# Substitutions in a nanobody designed against Treponema Prp

Target, the ribosomal processing cysteine protease Prp from Treponema: MTEVTLSCGRNGAVKTCEANGHACSSRKGSDVVCAAVSALLKTAMLVLSHTENVAFDADVSARGKLAFRADMQENLGGPDKIEAESRLRCVADFIRSGVSSVSDEYPGYVLLRENTIG

Starting nanobody (VHH): QVQLVESGGGVVQAGGSLRLSCAASGSGVLILNMAWYRQAPGNVRRLVAAISHSGSWINYEDSVRGRFTISRDNAENTVSLQMNSLKPEDTAIYYCNVEYLRYSGPEDGDSWGQGTQVTVSS

Predicted starting complex, target first:
């Protein structure tokens, strides 16, 4: 089973996301789930890496793990803060919606866990 | 698939300075952490400095802290190592290492440069 943990701030902005699981197996449907989750998280990482006023880092050193964190740059205010928050919320919504769709199609193959970090 | 181009090595007197540079390129990849390693004759390759994608995390080997500065330019996917107050003990082959994410498949990895010689004379 693939586990996706999505942690957001109180404003719904993504803070961290981690996908953990064993390598894709030859089980029917397992390869599809692993590929879908990987595509969702990697696309989110790519978007965040090019997002202004967002500090993005990732950890891919462990086999079977995709993890990233994102924060607004320090001392951000006004329109820049509003835009960065909106983009970070959009990424959280993207991951949540995508992972939930995979979970609905393949019951028992992926678990989405959500946390609020305050 | 990630190509690395290193430059900046050479011969310098003790107390001198050198700047190493490494540019990473590759189709369909996101460059993540970048680092410099070095290998002196008869020794294993060891980390000198590492920098995260955002630059918010930087690590230095104790012997270079305060003398070397790692930095990166994400627009150019370039990592640099400013080496000041060089000592004969800094003589080594310096290697660039980058971690990357391949977003069109499951094969993430790292890549190494060919190495550049730094020689510090007494």
């Amino acid at each position: 089973m693939t586990e996706v943990t999505l942690s957001c701030g109180r404003n719904g902005a993504v803070k961290t996301c981690e996908a953990n699981g064993h390598a894709c197996s030859s089980r029917k449907g397992s390869d599809v789930v692993c590929a879908a989750v990987s595509a969702l998280l990697k696309t989110a990482m790519l978007v965040l890496s090019h997002t202004e006023n967002v500090a993005f880092d990732a950890d891919v050193s462990a086999r079977g793990k995709l993890a990233f964190r994102a924060d607004m740059q320090e001392n951000l205010g006004g329109p820049d803060k509003i835009e960065a928050e909106s983009r970070l919320r959009c990424v959280a919504d993207f991951i949540r919606s995508g992972v939930s769709s995979v979970s609905d199609e393949y019951p028992g193959y992926v678990l989405l866990r959500e946390n609020t970090i305050g | 698939q990630v190509q690395l181009v290193e430059s900046g090595g050479g011969v310098v007197q003790a107390g001198g300075s050198l700047r190493l540079s490494c540019a990473a390129s590759g189709s369909g990849v996101l460059i993540l952490n970048m680092a410099w390693y070095r290998q002196a004759p008869g020794n294993v390759r060891r980390l000198v400095a590492a920098i995260s994608h955002s630059g918010s995390w930087i690590n230095y080997e104790d012997s270079v802290r305060g003398r070397f500065t790692i930095s990166r330019d994400n627009a150019e996917n370039t990592v640099s190592l400013q080496m000041n107050s060089l000592k004969p003990e800094d003589t080594a082959i310096y290697y660039c290492n980058v971690e990357y994410l391949r977003y069109s498949g499951p094969e993430d990895g790292d890549s190494w440069g060919q190495g550049t010689q730094v020689t510090v004379s007494s």

The site ran from a helix bearing target Lys42, Met45, Leu46 and Ser49 across a strand, Ala55 to Asp57, and into a loop, Ala58 to Val60. The binder's CDR3 met the helix, CDR2 hydrogen-bonded to the strand, and CDR1 reached helix, strand and loop. Residues are numbered sequentially along each chain, not by an antibody scheme.

All structures and outcomes here were computed, not measured, and real binding may differ. Each variant was compared with the parent sequence, meaning the best design up to that point.

## 1. Asp108Gly

Introducing Asp108Gly gave essentially no shift in predicted binding. Asp108, in CDR3, had formed a salt bridge with target Lys42, whereas glycine only grazed target Val60. The bridge therefore seemed dispensable, perhaps because water competes well for charged groups at a protein surface. The parent sequence was retained.

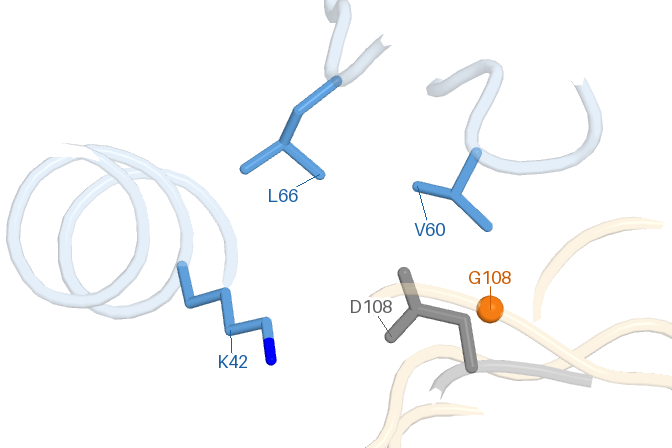
Asp108Gly with target Lys42, Val60 and Leu66, the old side chain in gray, the new in orange and target residues in blue. Only one of the repeated predictions is pictured each time, with dashes for its possible hydrogen bonds; the text follows the consensus of the predictions, so the two can differ.

## 2. His53Ile

With His53Ile, modelled binding came out weaker than for the parent sequence. The CDR2 histidine had rested against target Ser49 and Phe56 and hydrogen-bonded to the Phe56 backbone. Isoleucine lay against Phe56 and Asp57 and kept the main-chain bond to Asp57, but its side chain cannot hydrogen-bond. The position probably needed polarity as well as bulk, and histidine stayed.

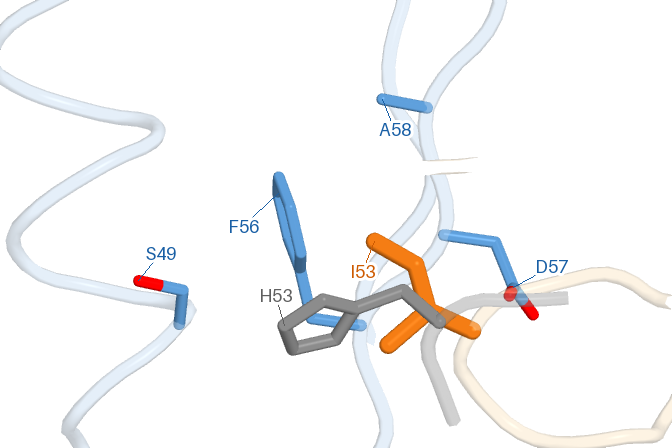
His53Ile with target Ser49, Phe56, Asp57 and Ala58.

## 3. Leu101Asp

With Leu101Asp, the predicted association deteriorated sharply. Leu101, in CDR3, had nestled against target Lys42 and Met45, and the variant could not be placed reliably on the target. A nearby lysine might seem to invite an acid, but much of its side chain is hydrocarbon. Stripping water from a carboxylate beside that stem and a methionine was probably too costly. Leucine was kept.

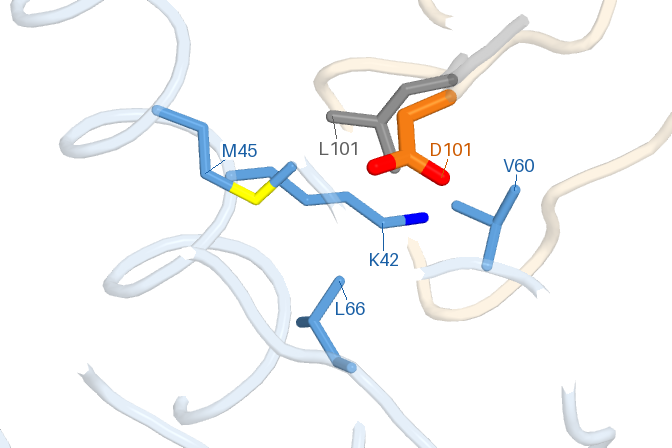
Leu101Asp with target Lys42, Met45, Val60 and Leu66.

## 4. Gly105Arg

Introducing Gly105Arg led to a decline in predicted binding. Both residues at this CDR3 position only brushed target Lys42, so the contacts offered no explanation. Arginine may have restricted the loop or brought unwelcome positive charge near the lysine. It was not adopted.

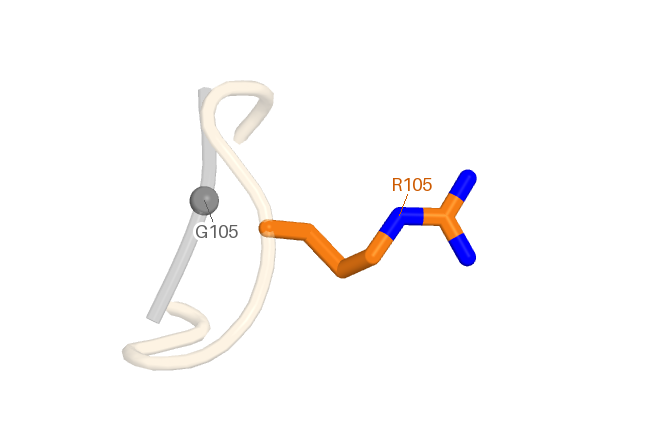
Gly105Arg, with no target residue near enough to be drawn.

## 5. Leu30Ser and Leu32Lys

With Leu30Ser and Leu32Lys together, computed binding came out far weaker. In CDR1, Leu30 had touched target Ser49 and Phe56, and Leu32 had covered Ala58 and Val60. No dependable binding position emerged for the variant. Putting polar and charged groups against this largely nonpolar surface was the likely cause, though neither substitution could be blamed individually. Both leucines stayed.

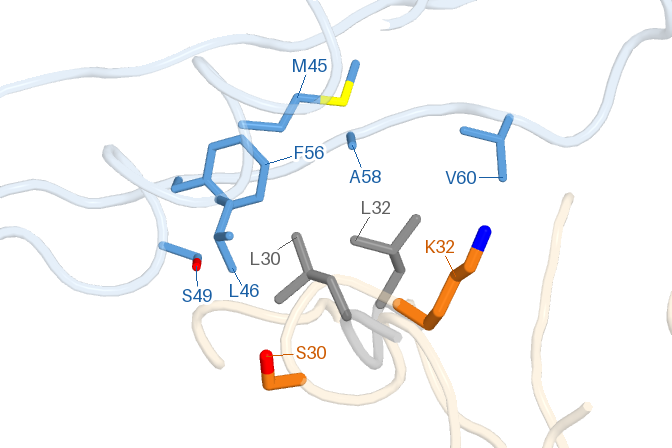
Leu30Ser and Leu32Lys laid onto the parent's pose, with target Met45, Leu46, Ser49, Phe56, Ala58 and Val60.

## 6. Trp57Glu

With Trp57Glu, the modelled association improved. The CDR2 tryptophan had made no consistent target contact, while glutamate formed a salt bridge with target Arg69. Elsewhere, binder Asn33 gained a hydrogen bond to target Asp59, and binder Leu32 lost contact with Val60.

The new polar pairings apparently outweighed two close approaches of like charges, binder Glu57 to target Asp57 and binder Glu99 to target Asp59. This variant became the parent sequence.

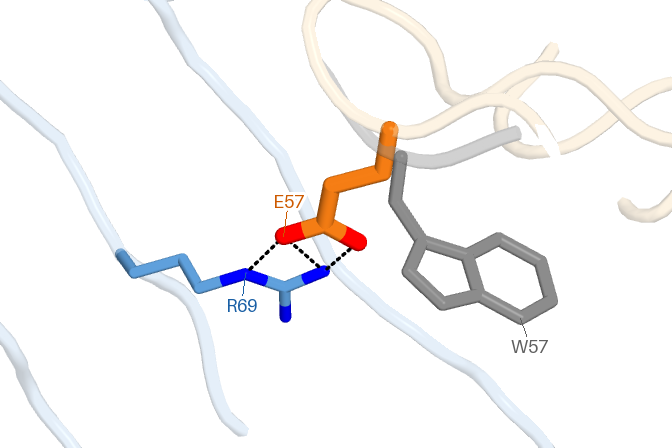
Trp57Glu with target Arg69.

## 7. Gly105Pro

Introducing Gly105Pro produced a large decline in predicted binding. The glycine's slight contact with target Lys42 disappeared and the binder shifted on the target. Binder Leu32 regained Val60, but Asn33 lost its bond to target Asp59, and Ser54 lost both its contact with target Ala55 and its main-chain bond to Phe56.

Since arginine had also fared poorly, this position probably relied on glycine's small size or backbone freedom. Glycine was retained.

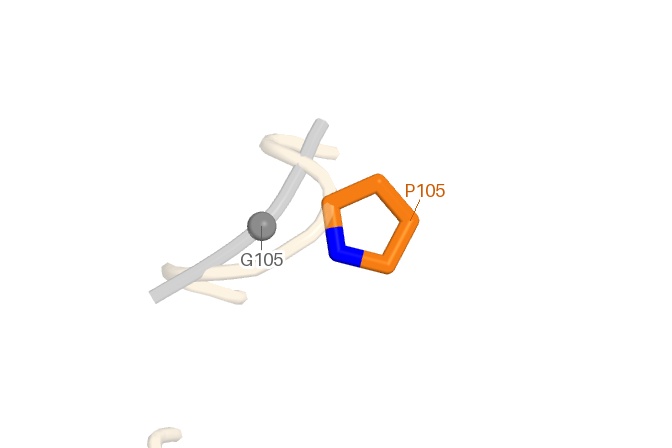
Gly105Pro, with the old binder laid onto the new pose and no target residue close enough to draw.

## 8. Pro106Gly

With Pro106Gly, predicted binding came out stronger. Neither residue at this CDR3 position touched the target consistently, so direct contacts did not account for the gain. Removing proline's ring may have let the loop settle more comfortably against the helix. The substitution was carried into the parent sequence.

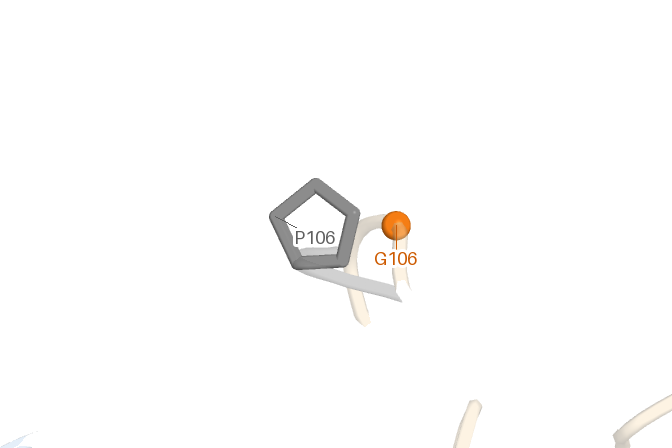
Pro106Gly, with no target residue within drawing range.

## 9. Glu57Trp

With Glu57Trp, the computed association deteriorated. Restoring tryptophan removed the salt bridge to target Arg69 and supplied no lasting contact in return. The close approach to target Asp57 also vanished, but any relief seemed insufficient. Glutamate was thus preferred with either proline or glycine at binder position 106, and it stayed.

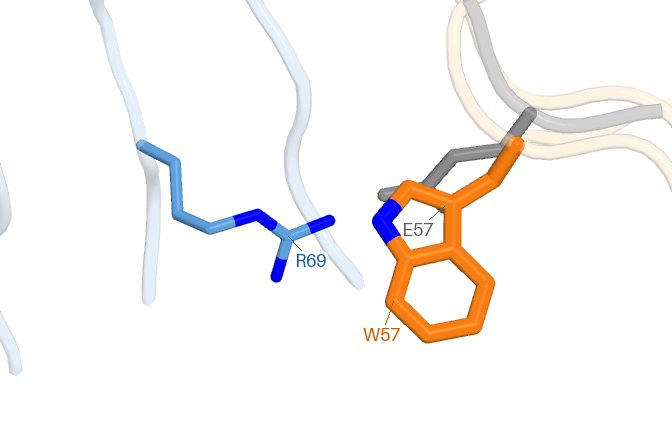
Glu57Trp with target Arg69.

## 10. Glu99Leu and Asp108Glu

Introducing Glu99Leu and Asp108Glu brought a steep decline in predicted binding. In CDR3, Leu99 kept the contact with target Val60 and removed the like charge near Asp59. Glu108, though still acidic, lay against Val60 instead of pairing with target Lys42.

The backbone of binder Gly106 gained a hydrogen bond to Lys42, but binder Asn33 lost its bond to Asp59, and binder Glu57 moved away from target Asp57. Removing apparent repulsions was evidently no guarantee of improvement. The two effects could not be separated, and neither substitution was kept.

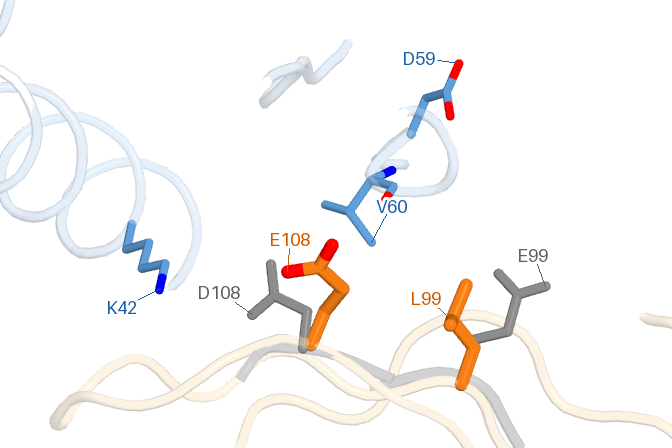
Glu99Leu and Asp108Glu with target Lys42, Asp59 and Val60.

## 11. Tyr103Trp

With Tyr103Trp, modelled binding came out weaker. Both aromatic residues at this CDR3 position leaned on target Leu46, so the larger ring found no new partner. It may have fitted the helix less well, although the contacts did not show why. The parent sequence stood.

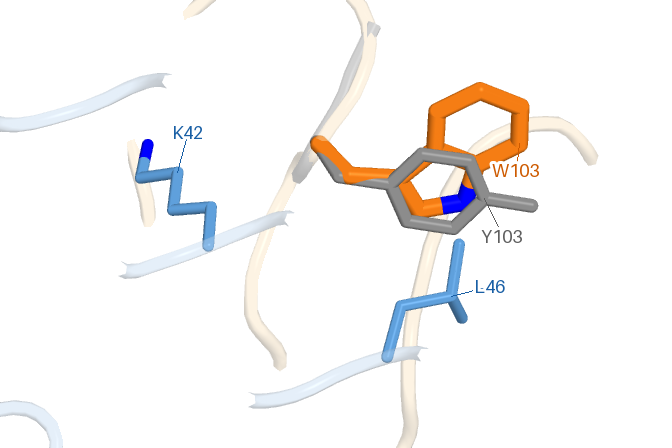
Tyr103Trp with target Lys42 and Leu46.

## 12. Tyr103Phe and Asp108Arg

With Tyr103Phe and Asp108Arg, the predicted association deteriorated. Phe103 left target Leu46 for Lys42 and Thr43, while Arg108 gave up the Lys42 salt bridge and lay against Val60. Binder Leu30 reached target Met45, but the bond from binder Asn33 to Asp59 was lost, and binder Glu57 and Glu99 drew away from their acidic target neighbours.

Losing the bridge had been tolerated with glycine, so the added positive charge or the departure from Leu46 were likelier causes. Neither substitution was adopted.

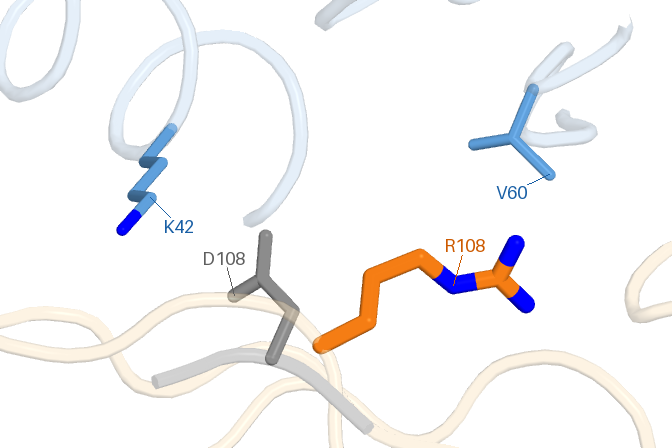
Asp108Arg with target Lys42 and Val60.

## 13. Leu101Ile and Tyr103Leu

Introducing Leu101Ile and Tyr103Leu gave an improvement in predicted binding. Ile101 kept the contacts with target Lys42 and Met45, while Leu103 held Leu46 and added Lys42. In CDR1, Leu30 gained target Met45 and Leu32 gained Phe56.

Compact aliphatic side chains may have let both loops sit more snugly on the target. The gain belonged to the pair, and both entered the parent sequence.

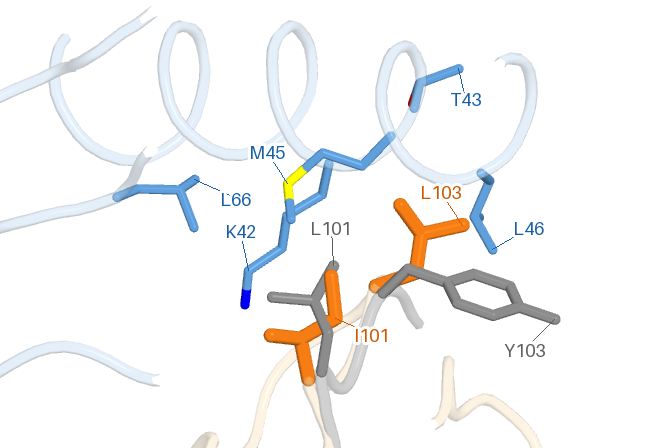
Leu101Ile and Tyr103Leu with target Lys42, Thr43, Met45, Leu46 and Leu66.

## 14. Tyr100Leu

With Tyr100Leu, computed binding came out weaker. Either residue at this CDR3 position made only glancing contact with target Val60, but neighbouring Glu99 lost a hydrogen bond that it made to the Val60 backbone in the parent sequence. Tyrosine may therefore have helped by holding the loop in shape, and it was retained.

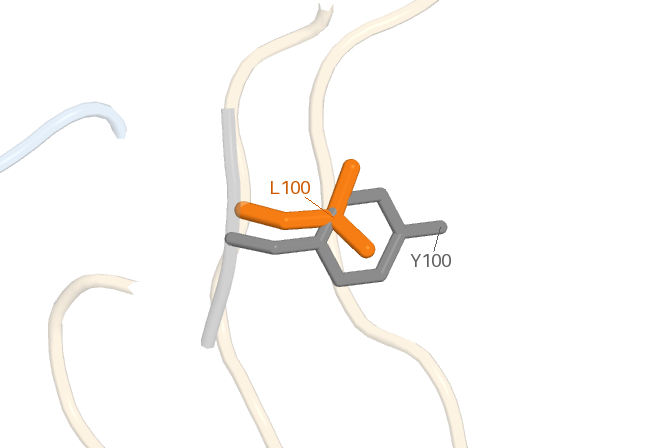
Tyr100Leu, with no target residue close enough to appear.

## 15. Ser56Asn

With Ser56Asn, the modelled association seemed to hold. The CDR2 serine had hydrogen-bonded to target Asp57, whereas asparagine merely skimmed Ala55. Binder Ser52 and Ser54 also bonded to Asp57, which may have made this bond redundant. The parent sequence was unchanged.

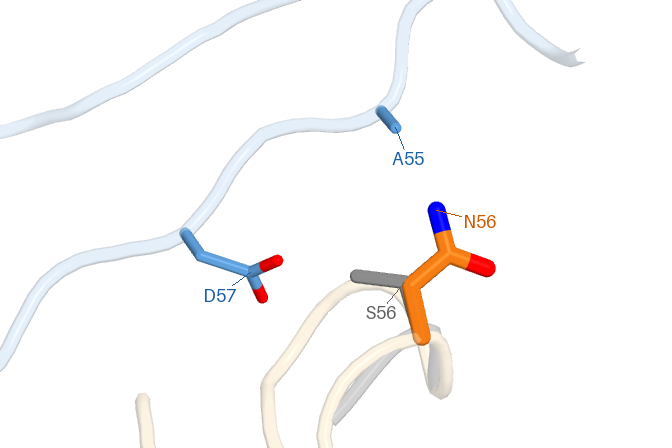
Ser56Asn with target Ala55 and Asp57.

## 16. Leu30Ile and Ile101Leu

Introducing Leu30Ile and Ile101Leu left predicted binding about level. Ile30 kept target Met45 but exchanged Ser49 and Phe56 for Leu46. Leu101 also kept Met45, exchanging Lys42 for Leu66, and binder Leu32 added a contact with target Asp59.

This nonpolar surface apparently accepted more than one aliphatic arrangement. The result also hinted that Leu103 had mattered more than Ile101 in variant 13, although the change at position 30 prevented a clean comparison. Neither substitution was carried forward.

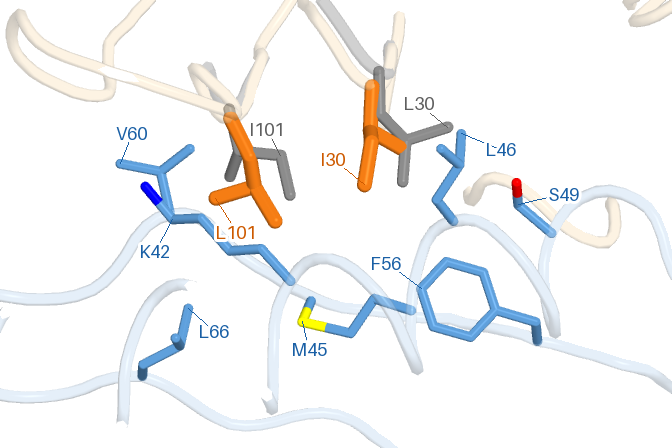
Leu30Ile and Ile101Leu with target Lys42, Met45, Leu46, Ser49, Phe56, Val60 and Leu66.

## 17. Ser54Leu

With Ser54Leu, the predicted association deteriorated severely. This CDR2 serine had sat against target Ala55, made main-chain hydrogen bonds to Phe56 and Asp57, and bonded to Asp57 through its hydroxyl. The leucine variant yielded no trustworthy complex. Leucine lacks the hydroxyl, and its bulk probably prevented the close approach of the two backbones. Serine stayed.

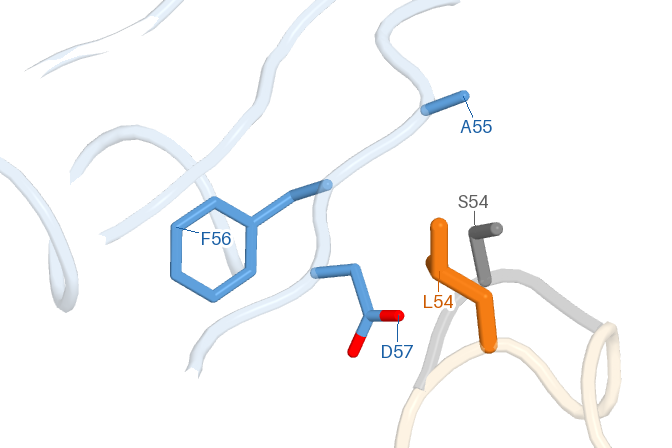
Ser54Leu with target Ala55, Phe56 and Asp57.

## The best design

The best design was variant 13, which differed from the start by Trp57Glu, Leu101Ile, Tyr103Leu and Pro106Gly. Its predicted binding was far better than the starting nanobody's, and its interface was modelled with confidence.

Final sequence: QVQLVESGGGVVQAGGSLRLSCAASGSGVLILNMAWYRQAPGNVRRLVAAISHSGSEINYEDSVRGRFTISRDNAENTVSLQMNSLKPEDTAIYYCNVEYIRLSGGEDGDSWGQGTQVTVSS

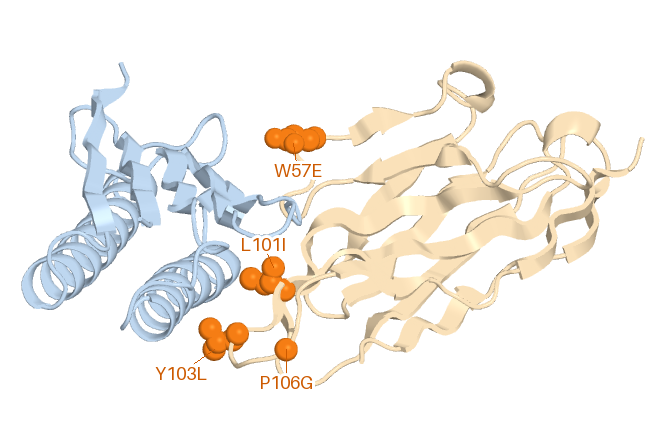
The whole final complex, with the target in pale blue, the binder in pale orange and side chains that differ from the start as orange spheres.

## What this target wants from a binder

The predictions favored aliphatic side chains at binder positions 30, 32, 101 and 103, covering target Met45, Leu46, Phe56, Ala58 and the stem of Lys42. Along the target strand they favored His53 and a small, polar Ser54, with Ser52 also bonding to target Asp57. Binder Glu57 suited target Arg69, and the best design linked Asn33 to target Asp59 and Glu99 to the Val60 backbone. Within CDR3, Tyr100 and glycines at 105 and 106 were preferred, probably for their effect on loop shape.

The Ser56 hydrogen bond and the Asp108 salt bridge each appeared expendable, although both variants with a longer charged residue at 108 did worse, each alongside a second substitution. The predictions argued against an acid at 101, polar replacements for both CDR1 leucines, nonpolar side chains at 53 or 54, tryptophan at 57 or 103, and arginine or proline at 105.